Mutating a nanobody against a Pseudomonas TetR family regulator

The surface covered by this nanobody was mostly helical, with a hydrophobic patch, two histidines, and a lysine and glutamate toward the end of one helix. It belongs to a TetR family transcriptional regulator C-terminal domain-containing protein from the Pseudomonas syringae group. All structures and binding effects described here were computed, and none was measured.

Target sequence: MPAVLEHRDKKIAGRLQGADQVASLQGFQSFLKQVMSFSIEDAAVSQALMIINTESLSVTHPAHRWFSERFAIVHGHLQAHLKLLVEAGEIRADIDARQISLEIAAMMDGMQIQWLRSPGDVQIEEGFARFLERLARDLAAR

Starting nanobody: DVQLQASGGGSVQAGGSLRLSCVASQNISRFLAVGWYRQVPGSQRERVALILYGGPFYAGSVEGRFTISRDNAKNSIYLQMNNLKPEDSAVYYCRALGGNDYWGQGTQVTVSS

This is the structural model for those sequences.
């Protein structure tokens, strides 16, 4: 699982070349949109991962440790990216990076569950883009 | 908890080359970004080069002259600096950024005219 995530991250980085794009608020939004797009490419895989993710909340589940470590990595990476944006002056320095990273991860997971239940009714990529636009306006530096 | 040891600095004449190395005490593959920053006394640290999402990103002033790389097996990050200019003179710091933010102690690069 970590190797699959690293492979996806490398593919996405090839499309986000240039330090300015990576350190920009638009670059951050583009990165998250691509992660969402990649995550929903195969609905069966997305569904299987959501089921195991939920079942592994039990501390005795064999995947509990793997998912806990995966989310720690995801949250750490989101916080690191937000820190890079603060350093570039793209977002306010007074943001709560940990809380924002939790909100982003929660929205990605929650929207995938909504989409899996009603794939014809939920326009997940457009809806996620609108969420990111609202988040970006809230975080923007003056 | 993670210690970064930077080395490879020195004095060179303009047009010369140097290779910086940074050895981490632990696995660097867990970090979102690893890279190099530089600082001239009295100024803010500036980003020089990062490996982010597997690919390299460079400041405009060094693009085409500097190459960042890493060797995960050796927990090392490198900066090959070619065609050095006097304005590249600075203390160079390696960084590993993830959930935590770690910096090396710095290595001085001095480029004379």
């Amino acid at each position: 699982m970590p190797a699959v995530l690293e492979h996806r991250d490398k593919k996405i980085a090839g499309r986000l070349q240039g330090a300015d794009q990576v350190a920009s608020l638009q670059g951050f939004q583009s990165f998250l949109k691509q992660v969402m797009s990649f995550s929903i490419e195969d609905a069966a895989v997305s569904q299987a991962l959501m089921i195991i993710n939920t079942e592994s909340l039990s501390v005795t589940h064999p995947a509990h440790r793997w998912f806990s470590e995966r989310f720690a990595i995801v949250h750490g990476h989101l916080q690191a990216h937000l820190k890079l944006l603060v350093e570039a002056g793209e977002i306010r320095a007074d943001i709560d990076a940990r809380q924002i990273s939790l909100e982003i991860a929660a929205m990605m997971d929650g929207m995938q569950i909504q989409w899996l239940r009603s794939p014809g009714d939920v326009q997940i990529e457009e809806g996620f883009a609108r969420f990111l636009e609202r988040l970006a306006r809230d975080l923007a530096a003056r | 908890d993670v210690q970064l040891q930077a080395s490879g600095g020195g004095s060179v004449q303009a047009g010369g080359s140097l290779r910086l190395s940074c050895v981490a005490s632990q696995n660097i593959s867990r970090f979102l970004a690893v890279g190099w920053y530089r600082q001239v006394p009295g100024s803010q640290r500036e980003r020089v080069a990062l490996i982010l999402y597997g690919g390299p990103f460079y400041a405009g002033s060094v693009e085409g002259r500097f190459t960042i790389s890493r060797d995960n097996a050796k927990n090392s990050i490198y900066l090959q600096m070619n065609n050095l200019k006097p304005e590249d003179s600075a203390v160079y710091y390696c960084r590993a950024l993830g959930g935590n933010d770690y910096w090396g102690q710095g290595t001085q690069v001095t480029v004379s005219s």

Residues are numbered sequentially along each chain, without an antibody numbering scheme. Each step made one mutation in the baseline, the best design so far, and was judged against it.

The first step was Phe57→Tyr in CDR2, where the phenylalanine lay against target Leu16, Gln17, Gly18, Ala19 and Val22. With this mutation, predicted binding was maintained, and the baseline stayed. The tyrosine packed only on Val22, suggesting that the other contacts contributed little.

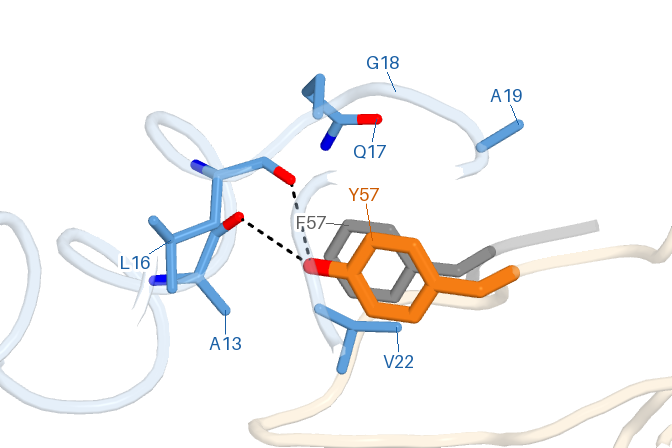
Phe57→Tyr, with the old side chain gray, the new one orange, and target Ala13, Leu16, Gln17, Gly18, Ala19 and Val22 blue. Throughout, dashed lines are the polar contacts of just the one model drawn; the text goes by what most predictions agree on, which may be fewer bonds.

Tyr53→Phe altered a CDR2 residue that touched target Asp9, Ala13, Phe31 and His81 and hydrogen-bonded to His81. The prediction was unfavorable. The new ring still packed on target Leu16, Val22, Phe31 and His81, but the hydrogen bond was gone. Phenylalanine is tyrosine without its hydroxyl, so that bond was the likely loss.

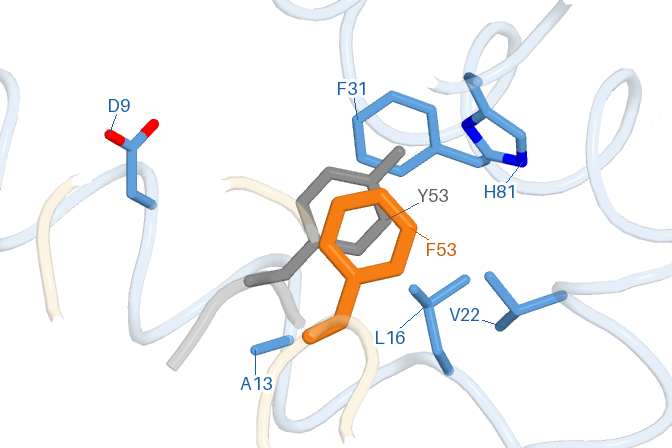
Tyr53→Phe with target Asp9, Ala13, Leu16, Val22, Phe31 and His81.

In CDR1, Arg30→Phe replaced a residue whose backbone hydrogen-bonded to target His77. The change seemed to do nothing to modelled binding. Phenylalanine kept the bond, as is reasonable for a contact made through the main chain.

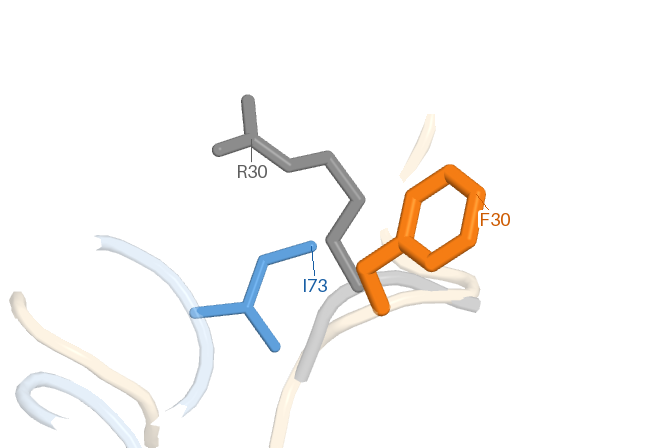
Arg30→Phe with target Ile73.

Leu97→Arg changed a CDR3 leucine resting on target Ala80 and Leu84. In silico, affinity declined sharply relative to the baseline. The variant could not be placed reliably, so its contacts were unknown. A long, charged side chain was probably a poor match for these two nonpolar partners.

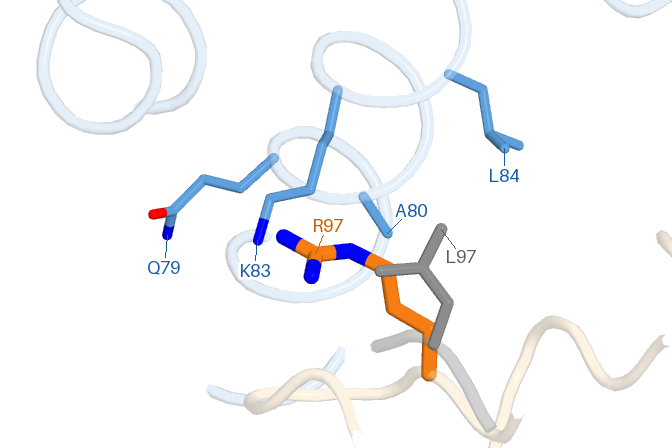
Leu97→Arg laid onto the earlier design's pose, with target Gln79, Ala80, Lys83 and Leu84.

Also in CDR3, Arg95→Tyr replaced the arginine that formed a salt bridge with target Glu87. This nanobody was predicted to bind far more loosely than the baseline. No dependable pose emerged, but a neutral tyrosine cannot form that ion pair, which may explain the drop.

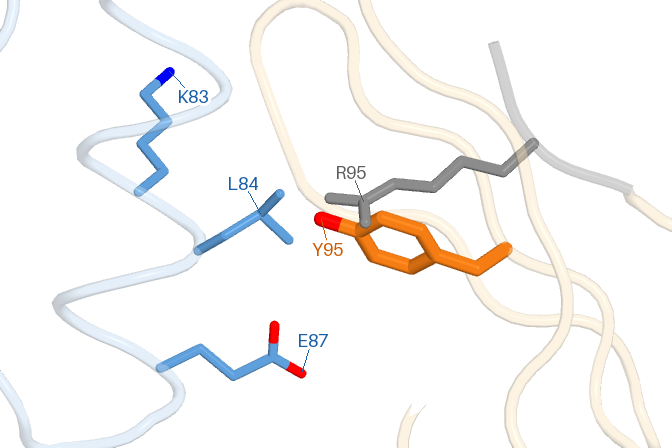
Arg95→Tyr with target Lys83, Leu84 and Glu87.

Arg30→Pro returned to the backbone contact with target His77. With proline in place, binding was expected to hold steady. The hydrogen bond survived again. Since proline has no amide hydrogen to donate, the bond probably used the residue's carbonyl oxygen.

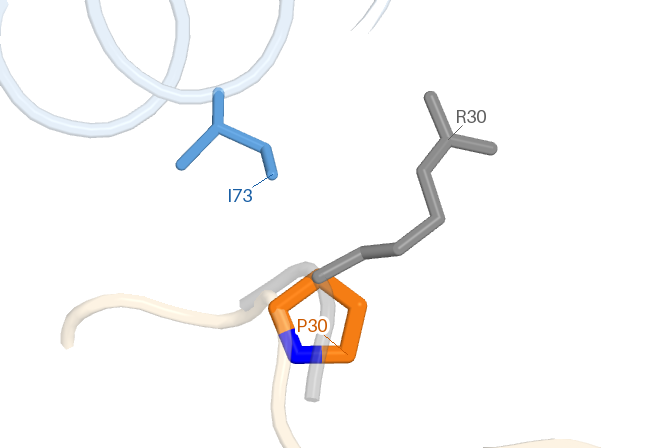
Arg30→Pro with target Ile73.

Leu52→Met, still on the starting design, changed a CDR2 leucine that packed only on target Val22. The computed effect was favorable, and this variant became the baseline. Methionine kept Val22 and also reached target His81 and Leu84. Its longer, unbranched side chain presumably filled space that leucine could not.

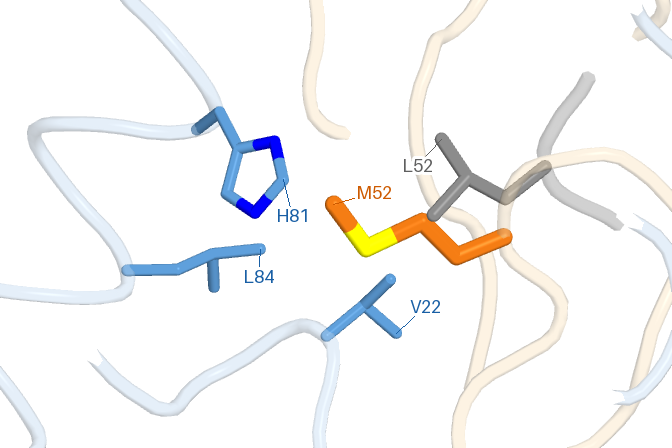
Leu52→Met with target Val22, His81 and Leu84.

Asp101→Ala came next. In the new baseline, this CDR3 aspartate formed a salt bridge with target Lys83 while sitting near the like charge of target Glu87. The change seemed to hurt predicted binding badly, and it left no trustworthy pose. Any relief from repulsion was apparently outweighed by what the aspartate had provided.

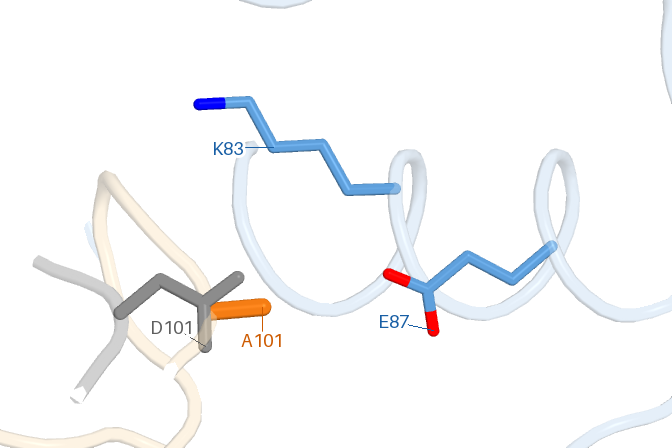
Asp101→Ala with target Lys83 and Glu87.

Asp101→Ile put a larger, branched side chain at the same site near target Lys83 and Glu87. Computed affinity fell far below the baseline, and the binding geometry was uncertain. Hydrophobic bulk seemed no substitute for the carboxylate.

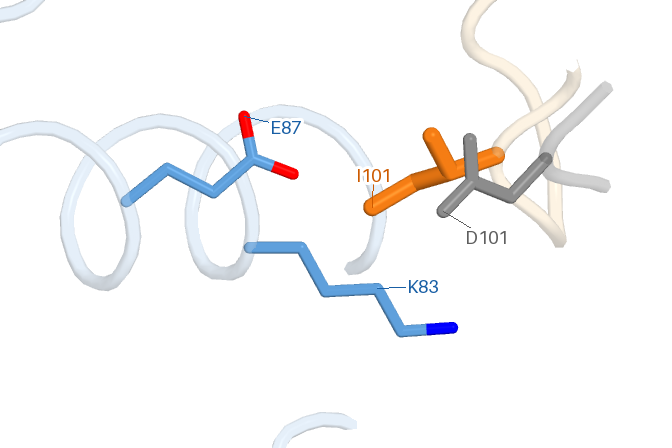
Asp101→Ile with target Lys83 and Glu87.

Arg95→Phe replaced an arginine that now lay near the positive target Lys83 as well as pairing with Glu87. The variant was predicted to be a much looser binder. It had no reliable placement, but the result suggested that attraction to Glu87 mattered more than repulsion from Lys83.

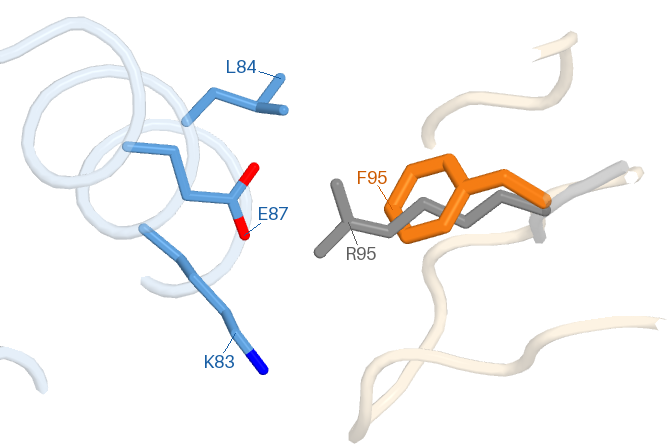
Arg95→Phe laid onto the earlier design's pose, with target Lys83, Leu84 and Glu87.

Tyr53→Phe was then tried with Met52 present. Here the tyrosine touched target Leu16, Val22, Phe31 and His81 and retained its hydrogen bond to His81. With the mutation applied, modelled binding was reduced. The ring contacted target Ala13, Leu16, Phe31 and His81, and nanobody Phe57 gained target Gly18, yet this packing apparently could not make up for the missing hydrogen bond.

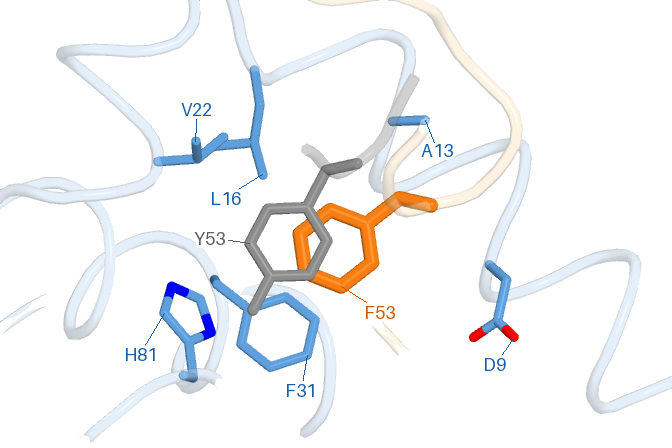
Tyr53→Phe with target Asp9, Ala13, Leu16, Val22, Phe31 and His81.

Phe57→Met exchanged a ring that, in this baseline, packed only on target Val22. The prediction showed essentially no effect, so Phe57 stayed. Methionine just grazed target Gln21, Val22 and Ala23, while nanobody Met52 and Tyr53 lost their packing on target His81. The contacts did not explain why those losses were tolerated, but an aromatic ring appeared optional here.

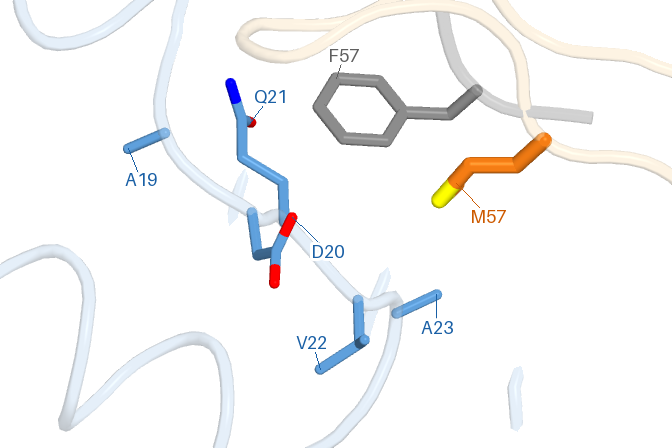
Phe57→Met with target Ala19, Asp20, Gln21, Val22 and Ala23.

Arg95→Tyr was repeated on the Met52 baseline, where the arginine bridged to target Glu87 close to Lys83. The change seemed to do great harm to predicted binding, and the pose was again unresolved. An aromatic ring, with or without a hydroxyl, apparently could not stand in for the positive charge.

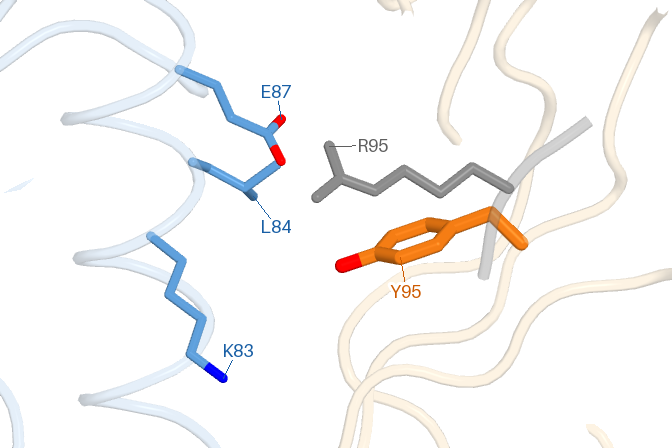
Arg95→Tyr with target Lys83, Leu84 and Glu87.

Leu50→Arg changed a CDR2 leucine in contact with target Leu84. In silico, affinity was on par with the baseline, and the mutation was not kept. Arginine also rested on Leu84, perhaps through the nonpolar stem of its side chain. The contrast with Leu97→Arg showed how much the same substitution can depend on its surroundings.

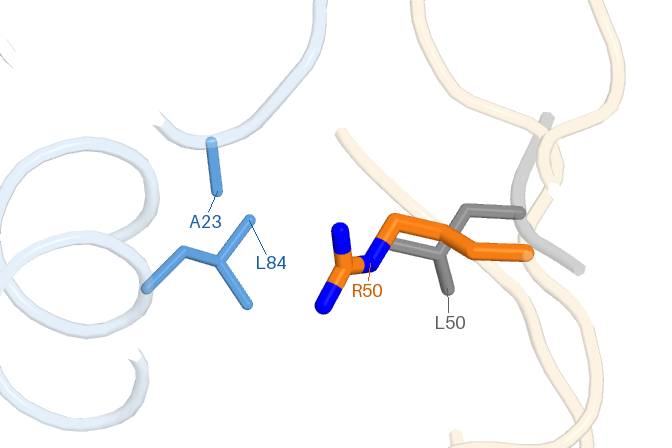
Leu50→Arg with target Ala23 and Leu84.

Asp101→Trp introduced a large aromatic group where the aspartate paired with target Lys83 beside Glu87. The nanobody was expected to bind far more loosely, and no convincing complex was obtained. Crowding was possible, but small alanine had also fared badly, making the lost carboxylate the simpler explanation.

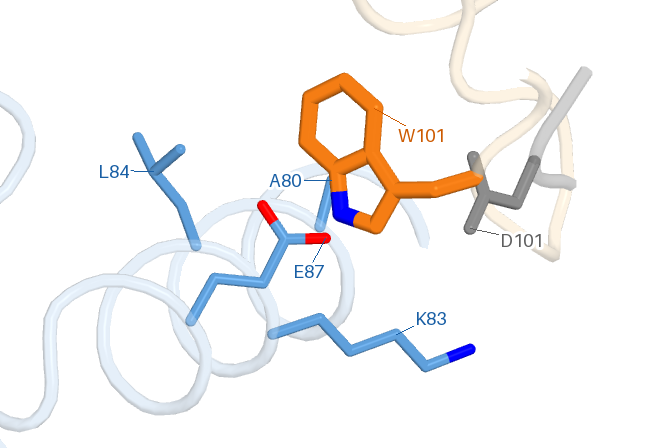
Asp101→Trp with target Ala80, Lys83, Leu84 and Glu87.

Leu32→Arg altered a CDR1 leucine nestled against target His77, Ala80 and His81. With arginine there, predicted binding was reduced. The pose shifted, and the arginine lay on target Ile73, Gly76 and His77. Nanobody Tyr53 gained packing on His77, and nanobody Tyr58 made a backbone-to-backbone hydrogen bond with target Ala19. Meanwhile, the nanobody lost the Arg30 bond to target His77 and the Leu50 contact with target Leu84, and its Arg95 moved away from target Lys83. Accommodating the charged side chain may have cost more than the new contacts returned.

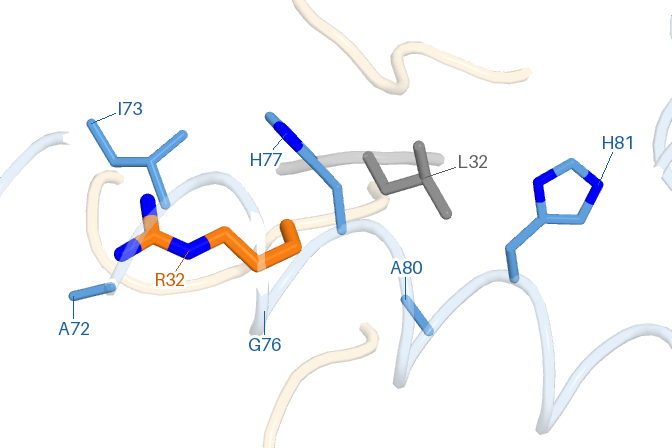
Leu32→Arg with target Ala72, Ile73, Gly76, His77, Ala80 and His81.

Asp101→Asn swapped the carboxylate near target Lys83 and Glu87 for a neutral amide. The computed effect was strongly unfavorable, with no credible pose to inspect. Because asparagine closely matches aspartate in size and shape, this was the clearest hint that the negative charge itself mattered.

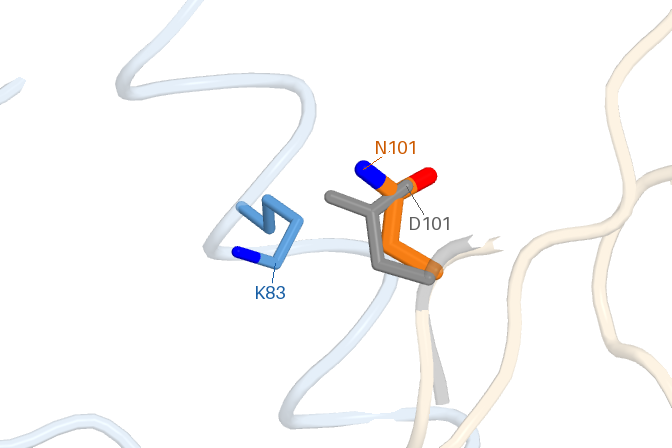
Asp101→Asn with target Lys83.

Phe31→Asn changed the nanobody's own Phe31, a CDR1 residue that only brushed target His77. The change seemed to help predicted binding greatly, and the variant became the baseline. Asparagine packed on target Ala72 and the pose shifted. Nanobody Met52 and Tyr53 both gained packing on target His77, and Tyr53 added a backbone hydrogen bond to it, while nanobody Leu32 left target His77, Ala80 and His81. Removing a bulky, little-used ring may have let CDR2 settle against the helix, so the benefit was plausibly indirect.

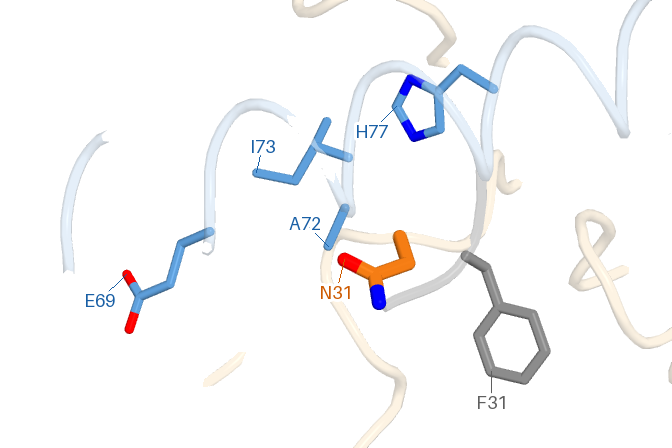
Phe31→Asn with the old nanobody laid onto the new pose, showing target Glu69, Ala72, Ile73 and His77.

The best design overall was Phe31→Asn + Leu52→Met. Its predicted binding was far better than that of the starting nanobody, and its interface was modelled with confidence.

Final nanobody: DVQLQASGGGSVQAGGSLRLSCVASQNISRNLAVGWYRQVPGSQRERVALIMYGGPFYAGSVEGRFTISRDNAKNSIYLQMNNLKPEDSAVYYCRALGGNDYWGQGTQVTVSS

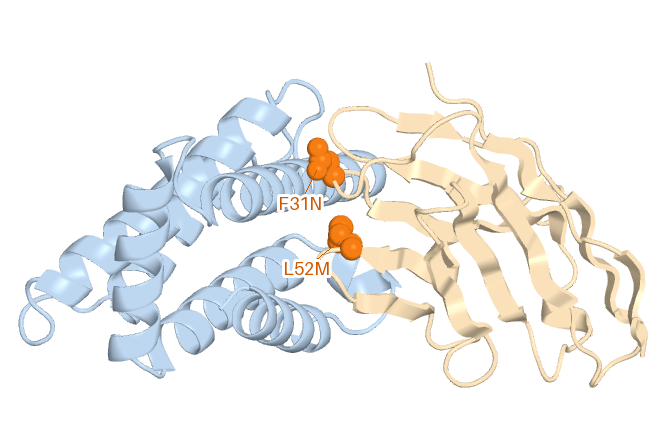
The whole final complex, with the target pale blue, the nanobody pale orange, and the side chains from Phe31→Asn + Leu52→Met as orange spheres.

Against this target, the predictions favored a CDR2 built around target His77 and His81. Position 53 preferred tyrosine to phenylalanine: in the final model it hydrogen-bonded to both histidines and packed on them and on target Leu16, Phe31 and Leu78. Position 52 favored a flexible methionine, which touched both histidines. In CDR1, position 31 did much better with a small, polar asparagine than with a large ring.

In CDR3, the predictions favored a positive Arg95 facing target Glu87 and a nonpolar Leu97 on target Ala80, Lys83 and Leu84. The backbones of nanobody Gly98 and Gly99, never mutated, also bonded to Lys83. Position 101 favored a negative aspartate, although its salt bridge to Lys83 was absent from the starting and final models, so that pairing may not be the whole reason.

Nanobody positions 30, 50 and 57 tolerated the substitutions tried without gaining from them. The changes to avoid, by prediction, were removing the Tyr53 hydroxyl, replacing Arg95 with an aromatic residue, neutralizing Asp101, and putting arginine in place of Leu32 or Leu97.